# Walking the interface between a nanobody and HicA

The nanobody covered a largely helical surface of the bacterial toxin HicA. An alanine-rich helix near the N-terminus and a longer helix near the C-terminus formed most of the site, with nearby loops at its edge. Both the structures and the binding outcomes described here came from computation, not experiment.

HicA sequence: MKVDDVVARMAANPRNVRYADLVRVCEHHFGTPRRSGGSHAVFRTPWPGDPRVNIQDDHGKAKAYQVRQVLAAIDRLTEGGAT

Starting nanobody sequence: EVQLVESGGGVVQPGGSLRLSCAASGFTISRVQIYWYRQAAGIERELIASIGREGGIYYVDSVKGRFTISRDNSENTMYLQMNSLRAEDTGLYYCARLGPFDPDYRDDDGPYPRYWGQGTLVTVSS

Folding the sequences together gives this model.
């Protein structure tokens, strides 16, 4: 399944997203996570202040509010256009 | 500023067709995830279709095979082609976009999506 198809499904139902799928989407857009062990992954962003994307494994599922944060971060990244 | 303007709604008979438009300004529609929602009277808004930057498309099961989402990047406009319309498709149709990324925002109470058009009314009646 292509990353953009996973993103579309995340947007449709943020409460039913597999953690592994969210990790794959984040790695595609933001690169290698800083904290990839255990139940957490933290991704740097290219923006001033270094805001972070943090995602957590909740029994194989992503947390819905984190899915929504990731979706907004992807939009910000791609809306920038010039980079 | 981000603006979304829907158009193309109207009254049609069952089995008929309509094409909705969502004109965007203040951003490039091809660079973000854009959504169609609908709202029947007395019901919460329902996500029915979306299209992403790389062309990833979602449809809710009730419209799959009948509705087609697309966009025209030269006009900065998203479309929803609605065929084989049914009475249950009656409602106010919105296009929508997510709000800005905020890593400190973790409350489930926030807006989602944040930017909405005014809606365009679709009435399917015999």
């Amino acid at each position: 399944m292509k990353v953009d198809d996973v993103v579309a499904r995340m947007a449709a139902n943020p409460r039913n997203v597999r953690y592994a799928d969210l990790v794959r989407v984040c790695e595609h857009h933001f690169g290698t996570p800083r904290r990839s062990g255990g139940s957490h992954a933290v991704f740097r962003t290219p923006w001033p202040g270094d805001p972070r994307v943090n995602i957590q494994d909740d029994h194989g599922k992503a947390k819905a509010y984190q899915v929504r944060q990731v979706l907004a971060a992807i939009d910000r990244l791609t809306e920038g256009g010039a980079t | 500023e981000v603006q979304l303007v829907e158009s193309g709604g109207g009254v049609v008979q069952p089995g008929g067709s309509l094409r909705l438009s969502c004109a965007a300004s203040g951003f490039t529609i091809s660079r973000v995830q854009i959504y169609w929602y609908r709202q029947a009277a007395g019901i919460e808004r329902e996500l029915i279709a979306s299209i992403g930057r790389e062309g990833g498309i979602y449809y809710v099961d009730s419209v799959k095979g009948r509705f087609t989402i697309s966009r025209d990047n030269s006009e900065n406009t998203m479309y929803l082609q609605m065929n084989s319309l049914r009475a249950e498709d009656t409602g106010l149709y919105y296009c929508a976009r997510l709000g800005p990324f905020d890593p400190d925002y973790r409350d489930d109470d926030g807006p989602y999506p944040r930017y909405w058009g005014q809606g365009t009314l679709v009435t399917v009646s015999s």

Numbering is sequential along each chain, with no antibody scheme. Target residues are labelled HicA, and all others belong to the nanobody.

At the start, R31 and V32 in CDR1 lay against the region of HicA D75, T78 and E79, while CDR2 reached HicA D4 and A12. In CDR3, R97 formed a salt bridge with HicA E79, and F101 nestled among HicA W47, P51, V53 and the long helix. Each design was made from the best one so far, called the parent, and compared with it.

## 1. F27Y+Y58L+R106K

Per the model, F27Y+Y58L+R106K probably impaired recognition of HicA. In the parent, F27 grazed HicA E79, Y58 rested on HicA A12, and R106 lay against HicA Y65. The variant could not be placed reliably, so its contacts offered no explanation and no single mutation could be blamed. The starting design remained the parent.

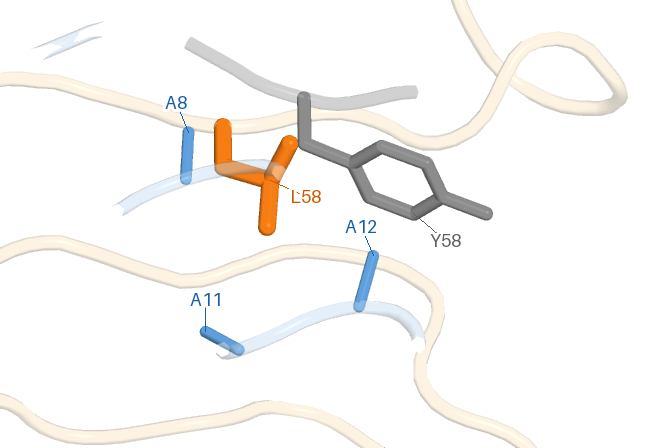
Y58L beside HicA A8, A11 and A12, with the old side chain in gray, the new one in orange and target residues in blue. These views use one predicted model apiece and draw its polar contacts as dashes; some don't hold up in repeat predictions, and the text doesn't count them.

## 2. R53H

The R53H variant was predicted to bind far more tightly than the parent. Both side chains at this CDR2 position leaned on HicA T78. Elsewhere, E54 gained a hydrogen bond to HicA H28, and Y112 lost its packing against HicA R68. A compact ring may have fitted beside the helix better than a long, flexible cation, although the contacts hardly explained so large a gain. R53H was carried forward.

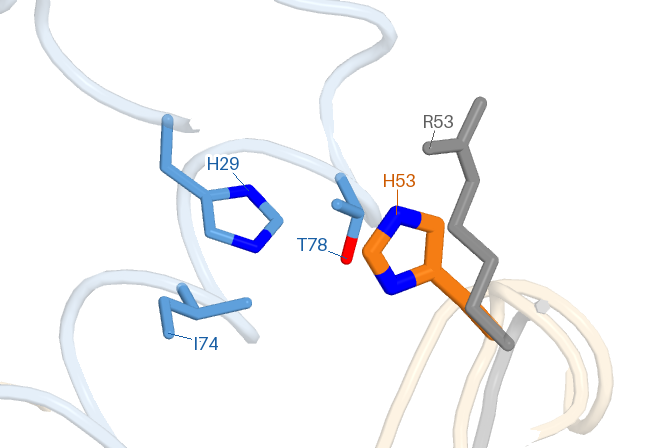
R53H with HicA H29, I74 and T78.

## 3. G56K

With G56K, the nanobody was expected to bind about as tightly as before. Glycine in CDR2 had only brushed HicA D4 and A8, whereas lysine lay along HicA D4 and D5 and formed a salt bridge with the latter. The bond from E54 to HicA H28 disappeared. Exposed salt bridges often barely repay the cost of displacing water, which may have applied here. The mutation was not kept.

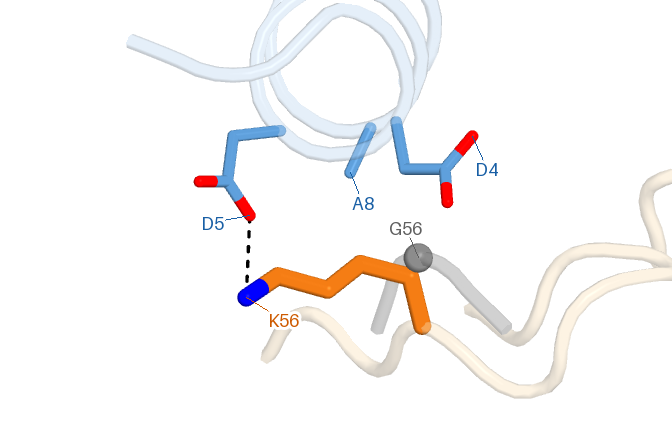
G56K with HicA D4, D5 and A8.

## 4. I29V+Q33L+L98P

The predicted consequence of I29V+Q33L+L98P for complex formation was a large loss. In CDR1, position 29 made no lasting contact either way, while L33 kept the backbone hydrogen bond to HicA D75 and added packing against HicA A11 and L71. In CDR3, L98 had rested on HicA L71, but proline merely grazed HicA D75.

H53 gained contacts with HicA I74 and D75, and P111 lost its hold on HicA R68. Proline restricts the backbone and may have distorted CDR3 at position 98, though its effect was not isolated. The parent stayed.

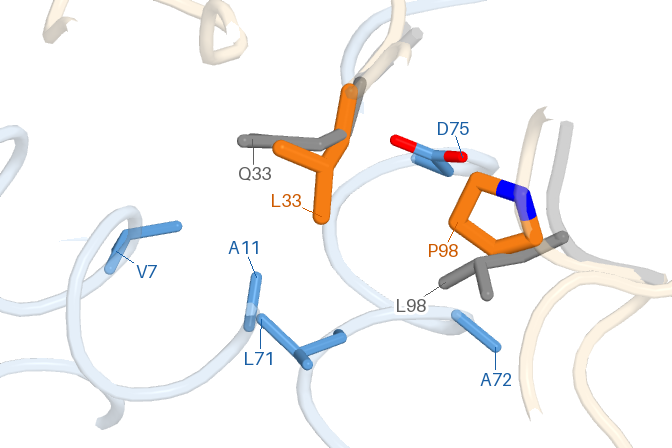
Q33L and L98P with HicA V7, A11, L71, A72 and D75.

## 5. Q33L+G52T

Per the model, Q33L+G52T probably enhanced recognition. L33 again added nonpolar contact with HicA A11 and L71 while preserving the backbone bond to HicA D75. In CDR2, where G52 had made no steady contact, threonine hydrogen-bonded to HicA D4 and fitted against HicA V7 and A8. Its hydroxyl and methyl groups plausibly suited this mixed patch.

Y35 gained a bond to the backbone of HicA A11, and the G56 backbone gained one to HicA D4, while E54 lost its bond to HicA H28. Both mutations were carried forward, their contributions unresolved.

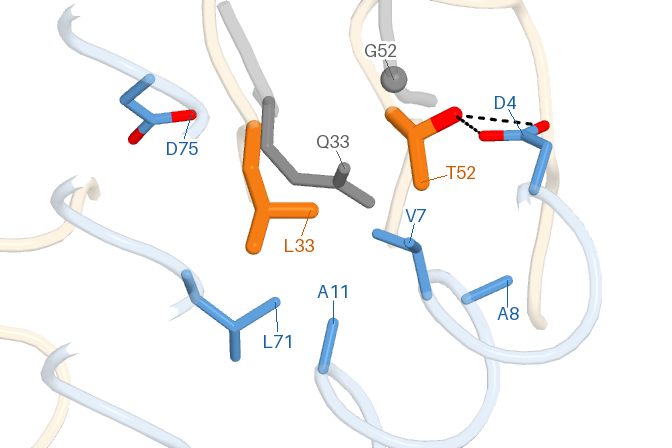
Q33L and G52T with HicA D4, V7, A8, A11, L71 and D75.

## 6. G56T+L98N+G99A+P111E

Variant G56T+L98N+G99A+P111E was modelled as a likely tighter binder than the parent. G56 had bonded to HicA D4 through its backbone; threonine hydrogen-bonded to the same residue and also covered HicA A8. N98 exchanged leucine's contact with HicA L71 for packing on HicA A72 and a hydrogen bond to HicA D75. Further along CDR3, A99 only brushed HicA A72, as glycine had, and E111 just reached HicA R68, where proline had lacked steady contact.

The new polar contacts may have outweighed the lost bonds from Y35 to HicA A11 and from D107 to HicA R68. All four mutations entered the parent together.

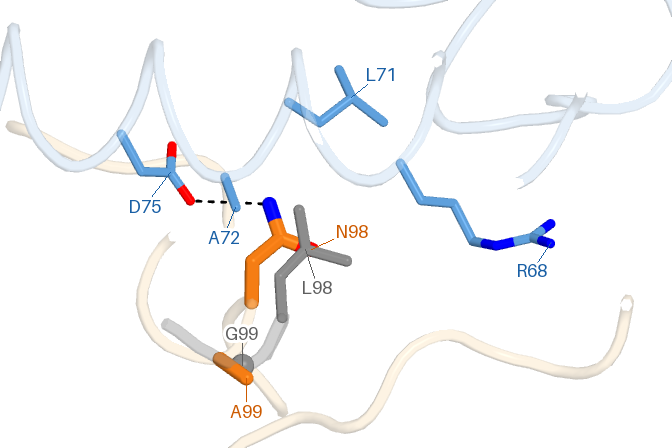
L98N and G99A with HicA R68, L71, A72 and D75.

## 7. Y58F

With Y58F, binding was expected to be about as tight as the parent's. Either ring at this CDR2 position rested on HicA A12, suggesting that the tyrosine hydroxyl added little against a small nonpolar partner. Y58 was retained.

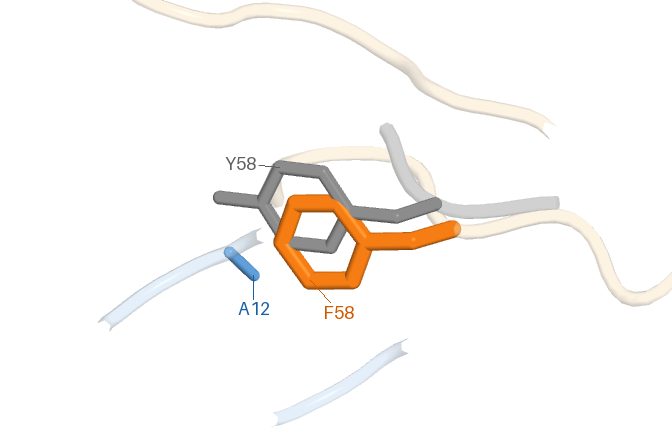
Y58F beside HicA A12.

## 8. E54Y

E54Y made no appreciable difference to predicted complex formation. E54 in CDR2 had sat against HicA D4, bringing like charges together. Tyrosine removed that pairing, packed against HicA D4 and V7, and hydrogen-bonded to HicA H29. However, T52 lost its bond and packing with HicA D4, so the changes may have cancelled. The parent was unchanged.

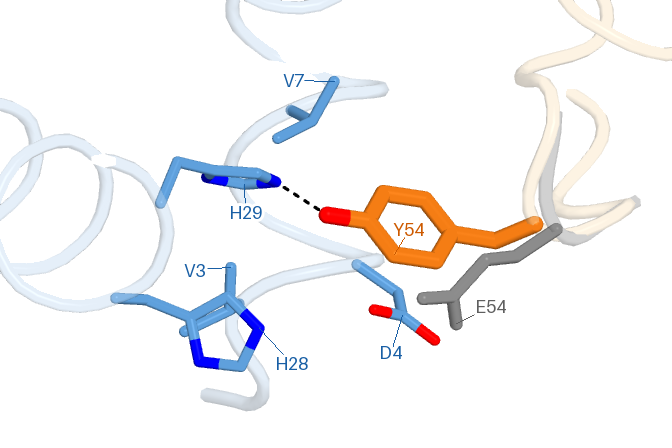
E54Y with HicA V3, D4, V7, H28 and H29.

## 9. I34M+N98Y+D109N

Per the model, I34M+N98Y+D109N probably impaired recognition. Position 34 in CDR1 and position 109 in CDR3 had no steady target contact before or after. Y98 spread across HicA R68, L71 and A72 but gave up asparagine's bond to HicA D75. Y112 lost contact with HicA R68, and T56 shifted its packing from HicA A8 to D4. These changes did not single out a cause, and the design was set aside.

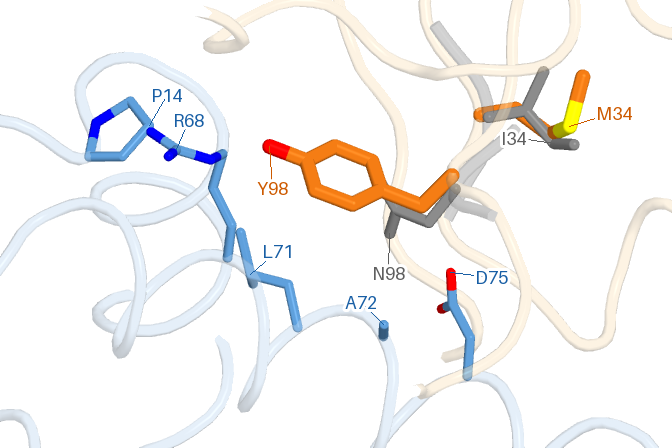
N98Y and I34M with HicA P14, R68, L71, A72 and D75.

## 10. F27M

The F27M variant was computed to bind roughly on par with the parent. Both side chains only skimmed HicA E79, consistent with a peripheral role for this CDR1 position. D102 gained a backbone bond to HicA Q69 and Y112 met HicA A72, while Y35 lost its packing on HicA A11 and R106 its bond to HicA Y65. F27 stayed.

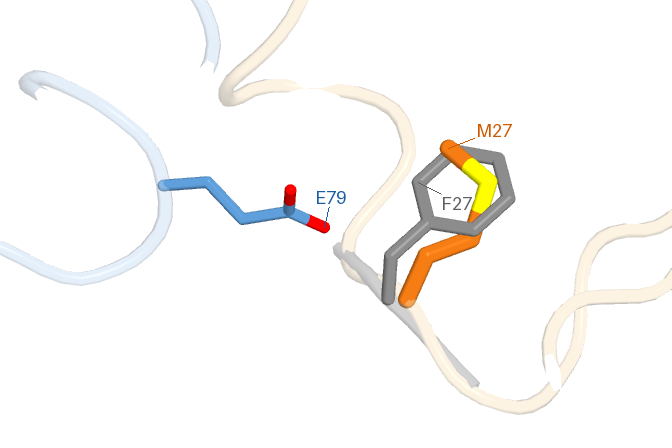
F27M beside HicA E79.

## 11. R106V

With R106V, the nanobody was expected to bind about as tightly. Arginine in CDR3 had both packed against and hydrogen-bonded to HicA Y65, which the shorter valine scarcely reached. R114 also came near the like-charged HicA R68. The contacts of R106 therefore seemed dispensable, but the mutation was not adopted.

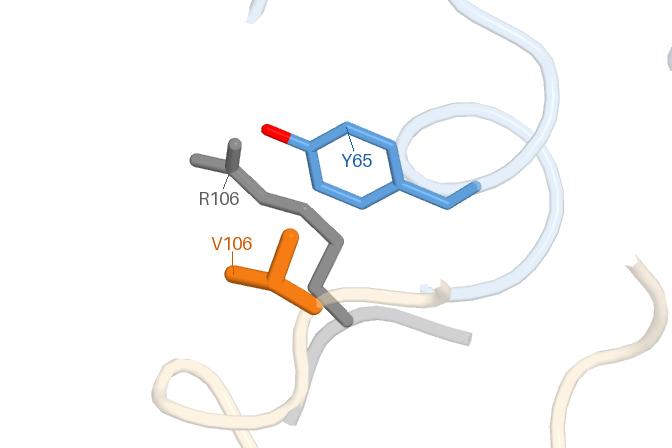
R106V beside HicA Y65.

## 12. L33H+Y35R+R97E+D107N

For L33H+Y35R+R97E+D107N, the predicted effect on complex formation was a large loss. In the parent, L33 and Y35 covered HicA A11, with L33 also reaching HicA L71. R97 and D107 formed salt bridges with HicA E79 and R68, respectively.

No trustworthy pose emerged for the variant. Plausibly, polar side chains disrupted the nonpolar patch, E97 repelled HicA E79, and N107 gave up a charge pair, but these effects could not be separated. Nothing was kept.

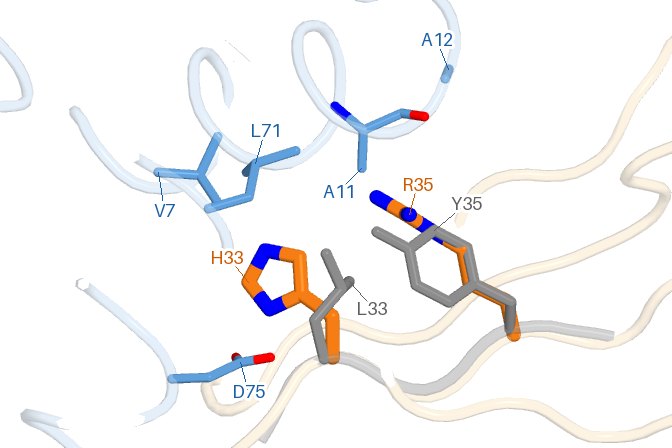
L33H and Y35R, with the variant laid onto the parent's pose, beside HicA V7, A11, A12, L71 and D75.

## 13. G110T

Per the model, G110T probably left recognition intact. This CDR3 position bonded to HicA R68 through its backbone with either residue, which may explain why the side chain mattered little. D102 gained a backbone bond to HicA Q69 without evident benefit. G110 remained.

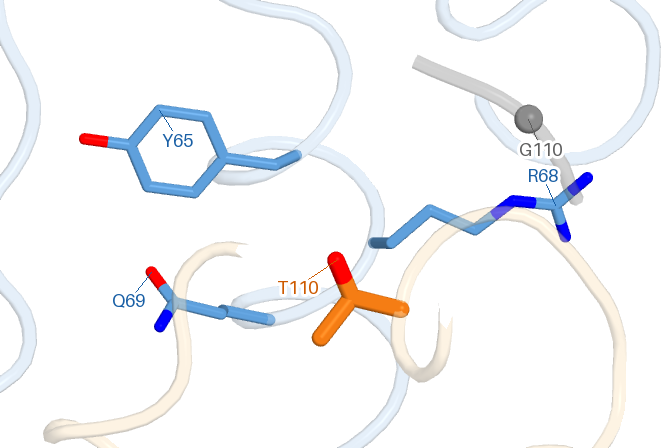
G110T, with the parent laid onto the new pose, beside HicA Y65, R68 and Q69.

## 14. E54W

The E54W variant came out about level with the parent in predicted binding. Tryptophan removed the negative charge beside HicA D4, kept that contact, and extended to HicA H29, I74 and T78. T52 gained packing on HicA V7, while R106 lost its bond to HicA Y65. As with tyrosine here, broader contact brought no clear advantage, and E54 stayed.

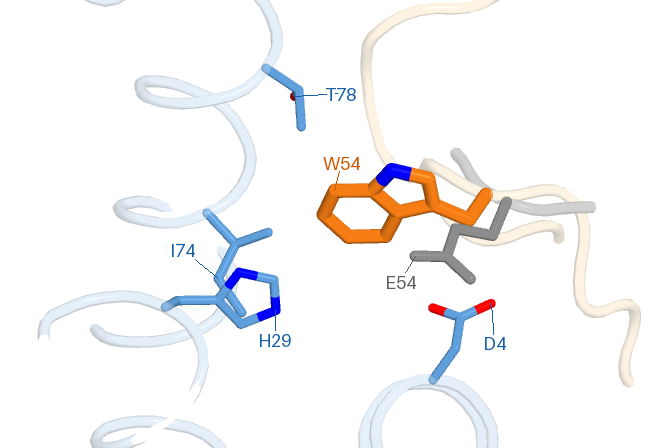
E54W with HicA D4, H29, I74 and T78.

## 15. T52A+R97E+Y105H+D109S

With T52A+R97E+Y105H+D109S, the nanobody was expected to bind far less tightly. In the parent, T52 hydrogen-bonded to HicA D4, R97 paired with HicA E79, and the Y105 backbone in CDR3 bonded to HicA Q69; D109 had no lasting contact. The variant's placement was too uncertain to read. R97E had also appeared in design 12, making charge reversal a reasonable suspect, though losing the T52 hydroxyl could have contributed too. The parent was retained.

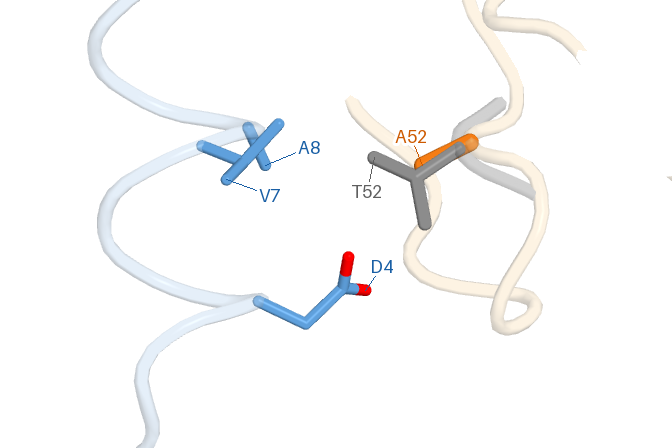
T52A, with the variant laid onto the parent's pose, beside HicA D4, V7 and A8.

## 16. T28R+N98Y

The computed consequence of T28R+N98Y for complex formation was a large loss. Neither residue at CDR1 position 28 engaged the target steadily. Y98 lay against HicA R68 and L71, giving up asparagine's packing on HicA A72 and bond to HicA D75. Y112 again lost HicA R68. The contacts did not readily account for the size of the drop, and the design was discarded.

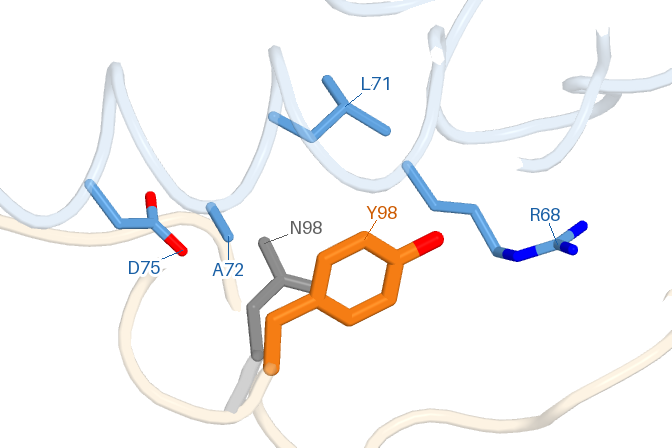
N98Y with HicA R68, L71, A72 and D75.

## 17. I34M+N98Y+R114M

Per the model, I34M+N98Y+R114M probably enhanced recognition. Y98 lost asparagine's bond to HicA D75 but packed across HicA R68, L71 and A72, this time also hydrogen-bonding to HicA R68. Y112 kept its contact there. Y35 bonded to the backbone of HicA A11, and the backbones of D102 and D109 bonded to HicA Q69 and R15, respectively. Positions 34 and 114 made no steady contact before or after.

This design differed from design 9 only in keeping D109 and replacing R114 in CDR3. A less positive loop may have settled better near HicA R15 and R68, although R114M was never tested alone. All three mutations were kept.

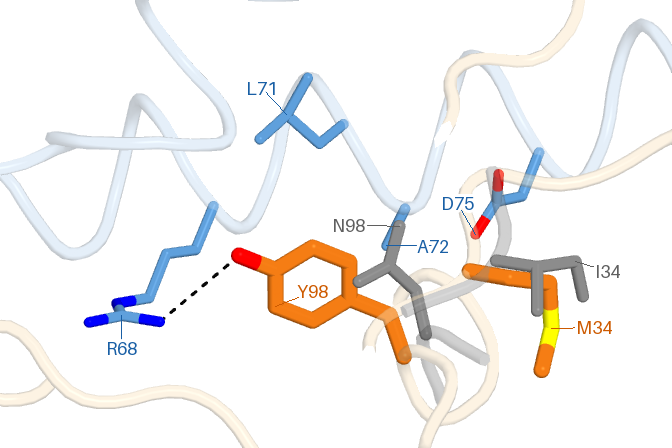
N98Y and I34M with HicA R68, L71, A72 and D75.

## What HicA wants from a binder

Design 17 was the best overall, with far better predicted binding than the start. It carried Q33L+I34M+G52T+R53H+G56T+L98Y+G99A+P111E+R114M.

Final nanobody sequence: EVQLVESGGGVVQPGGSLRLSCAASGFTISRVLMYWYRQAAGIERELIASITHEGTIYYVDSVKGRFTISRDNSENTMYLQMNSLRAEDTGLYYCARYAPFDPDYRDDDGEYPMYWGQGTLVTVSS

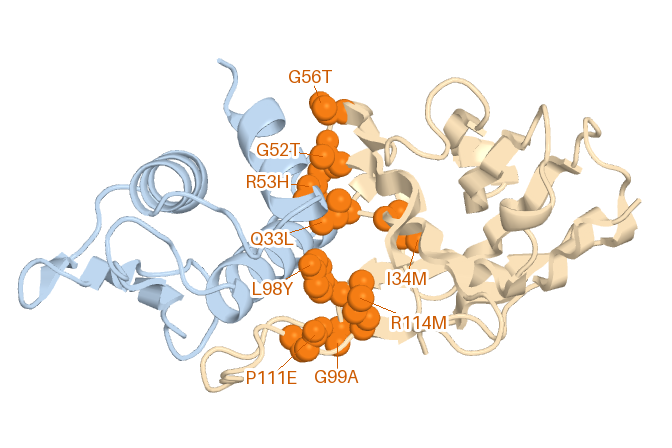
The final complex, with HicA in pale blue, the nanobody in pale orange and side chains that differ from the start as orange spheres.

Along the N-terminal helix, the predictions favored small hydroxyl-bearing side chains at 52 and 56 beside HicA D4, with L33, Y35 and an aromatic residue at 58 covering HicA A11 and A12. At the acidic end of the long helix, they favored histidine at 53, the only mutation to bring a gain on its own, and a positive R97 pairing with HicA D75 and E79.

In CDR3, the favored design placed F101, which was never varied, against HicA W47, V53 and A73, and offered backbone hydrogen bonds to HicA Q69. An acidic E111 bridged HicA R15 and R68, while Y98 and Y112 packed around HicA R68. Tyrosine at 98 depended on context, since it also appeared in two designs with weaker predicted binding.

The predictions argued against an acid at 97, proline at 98, and more polar or charged replacements at 33 and 35, although each warning came from combined mutations. They gave no reward for larger rings at 54 or a lysine salt bridge from 56, so an added contact was not enough by itself to improve a design.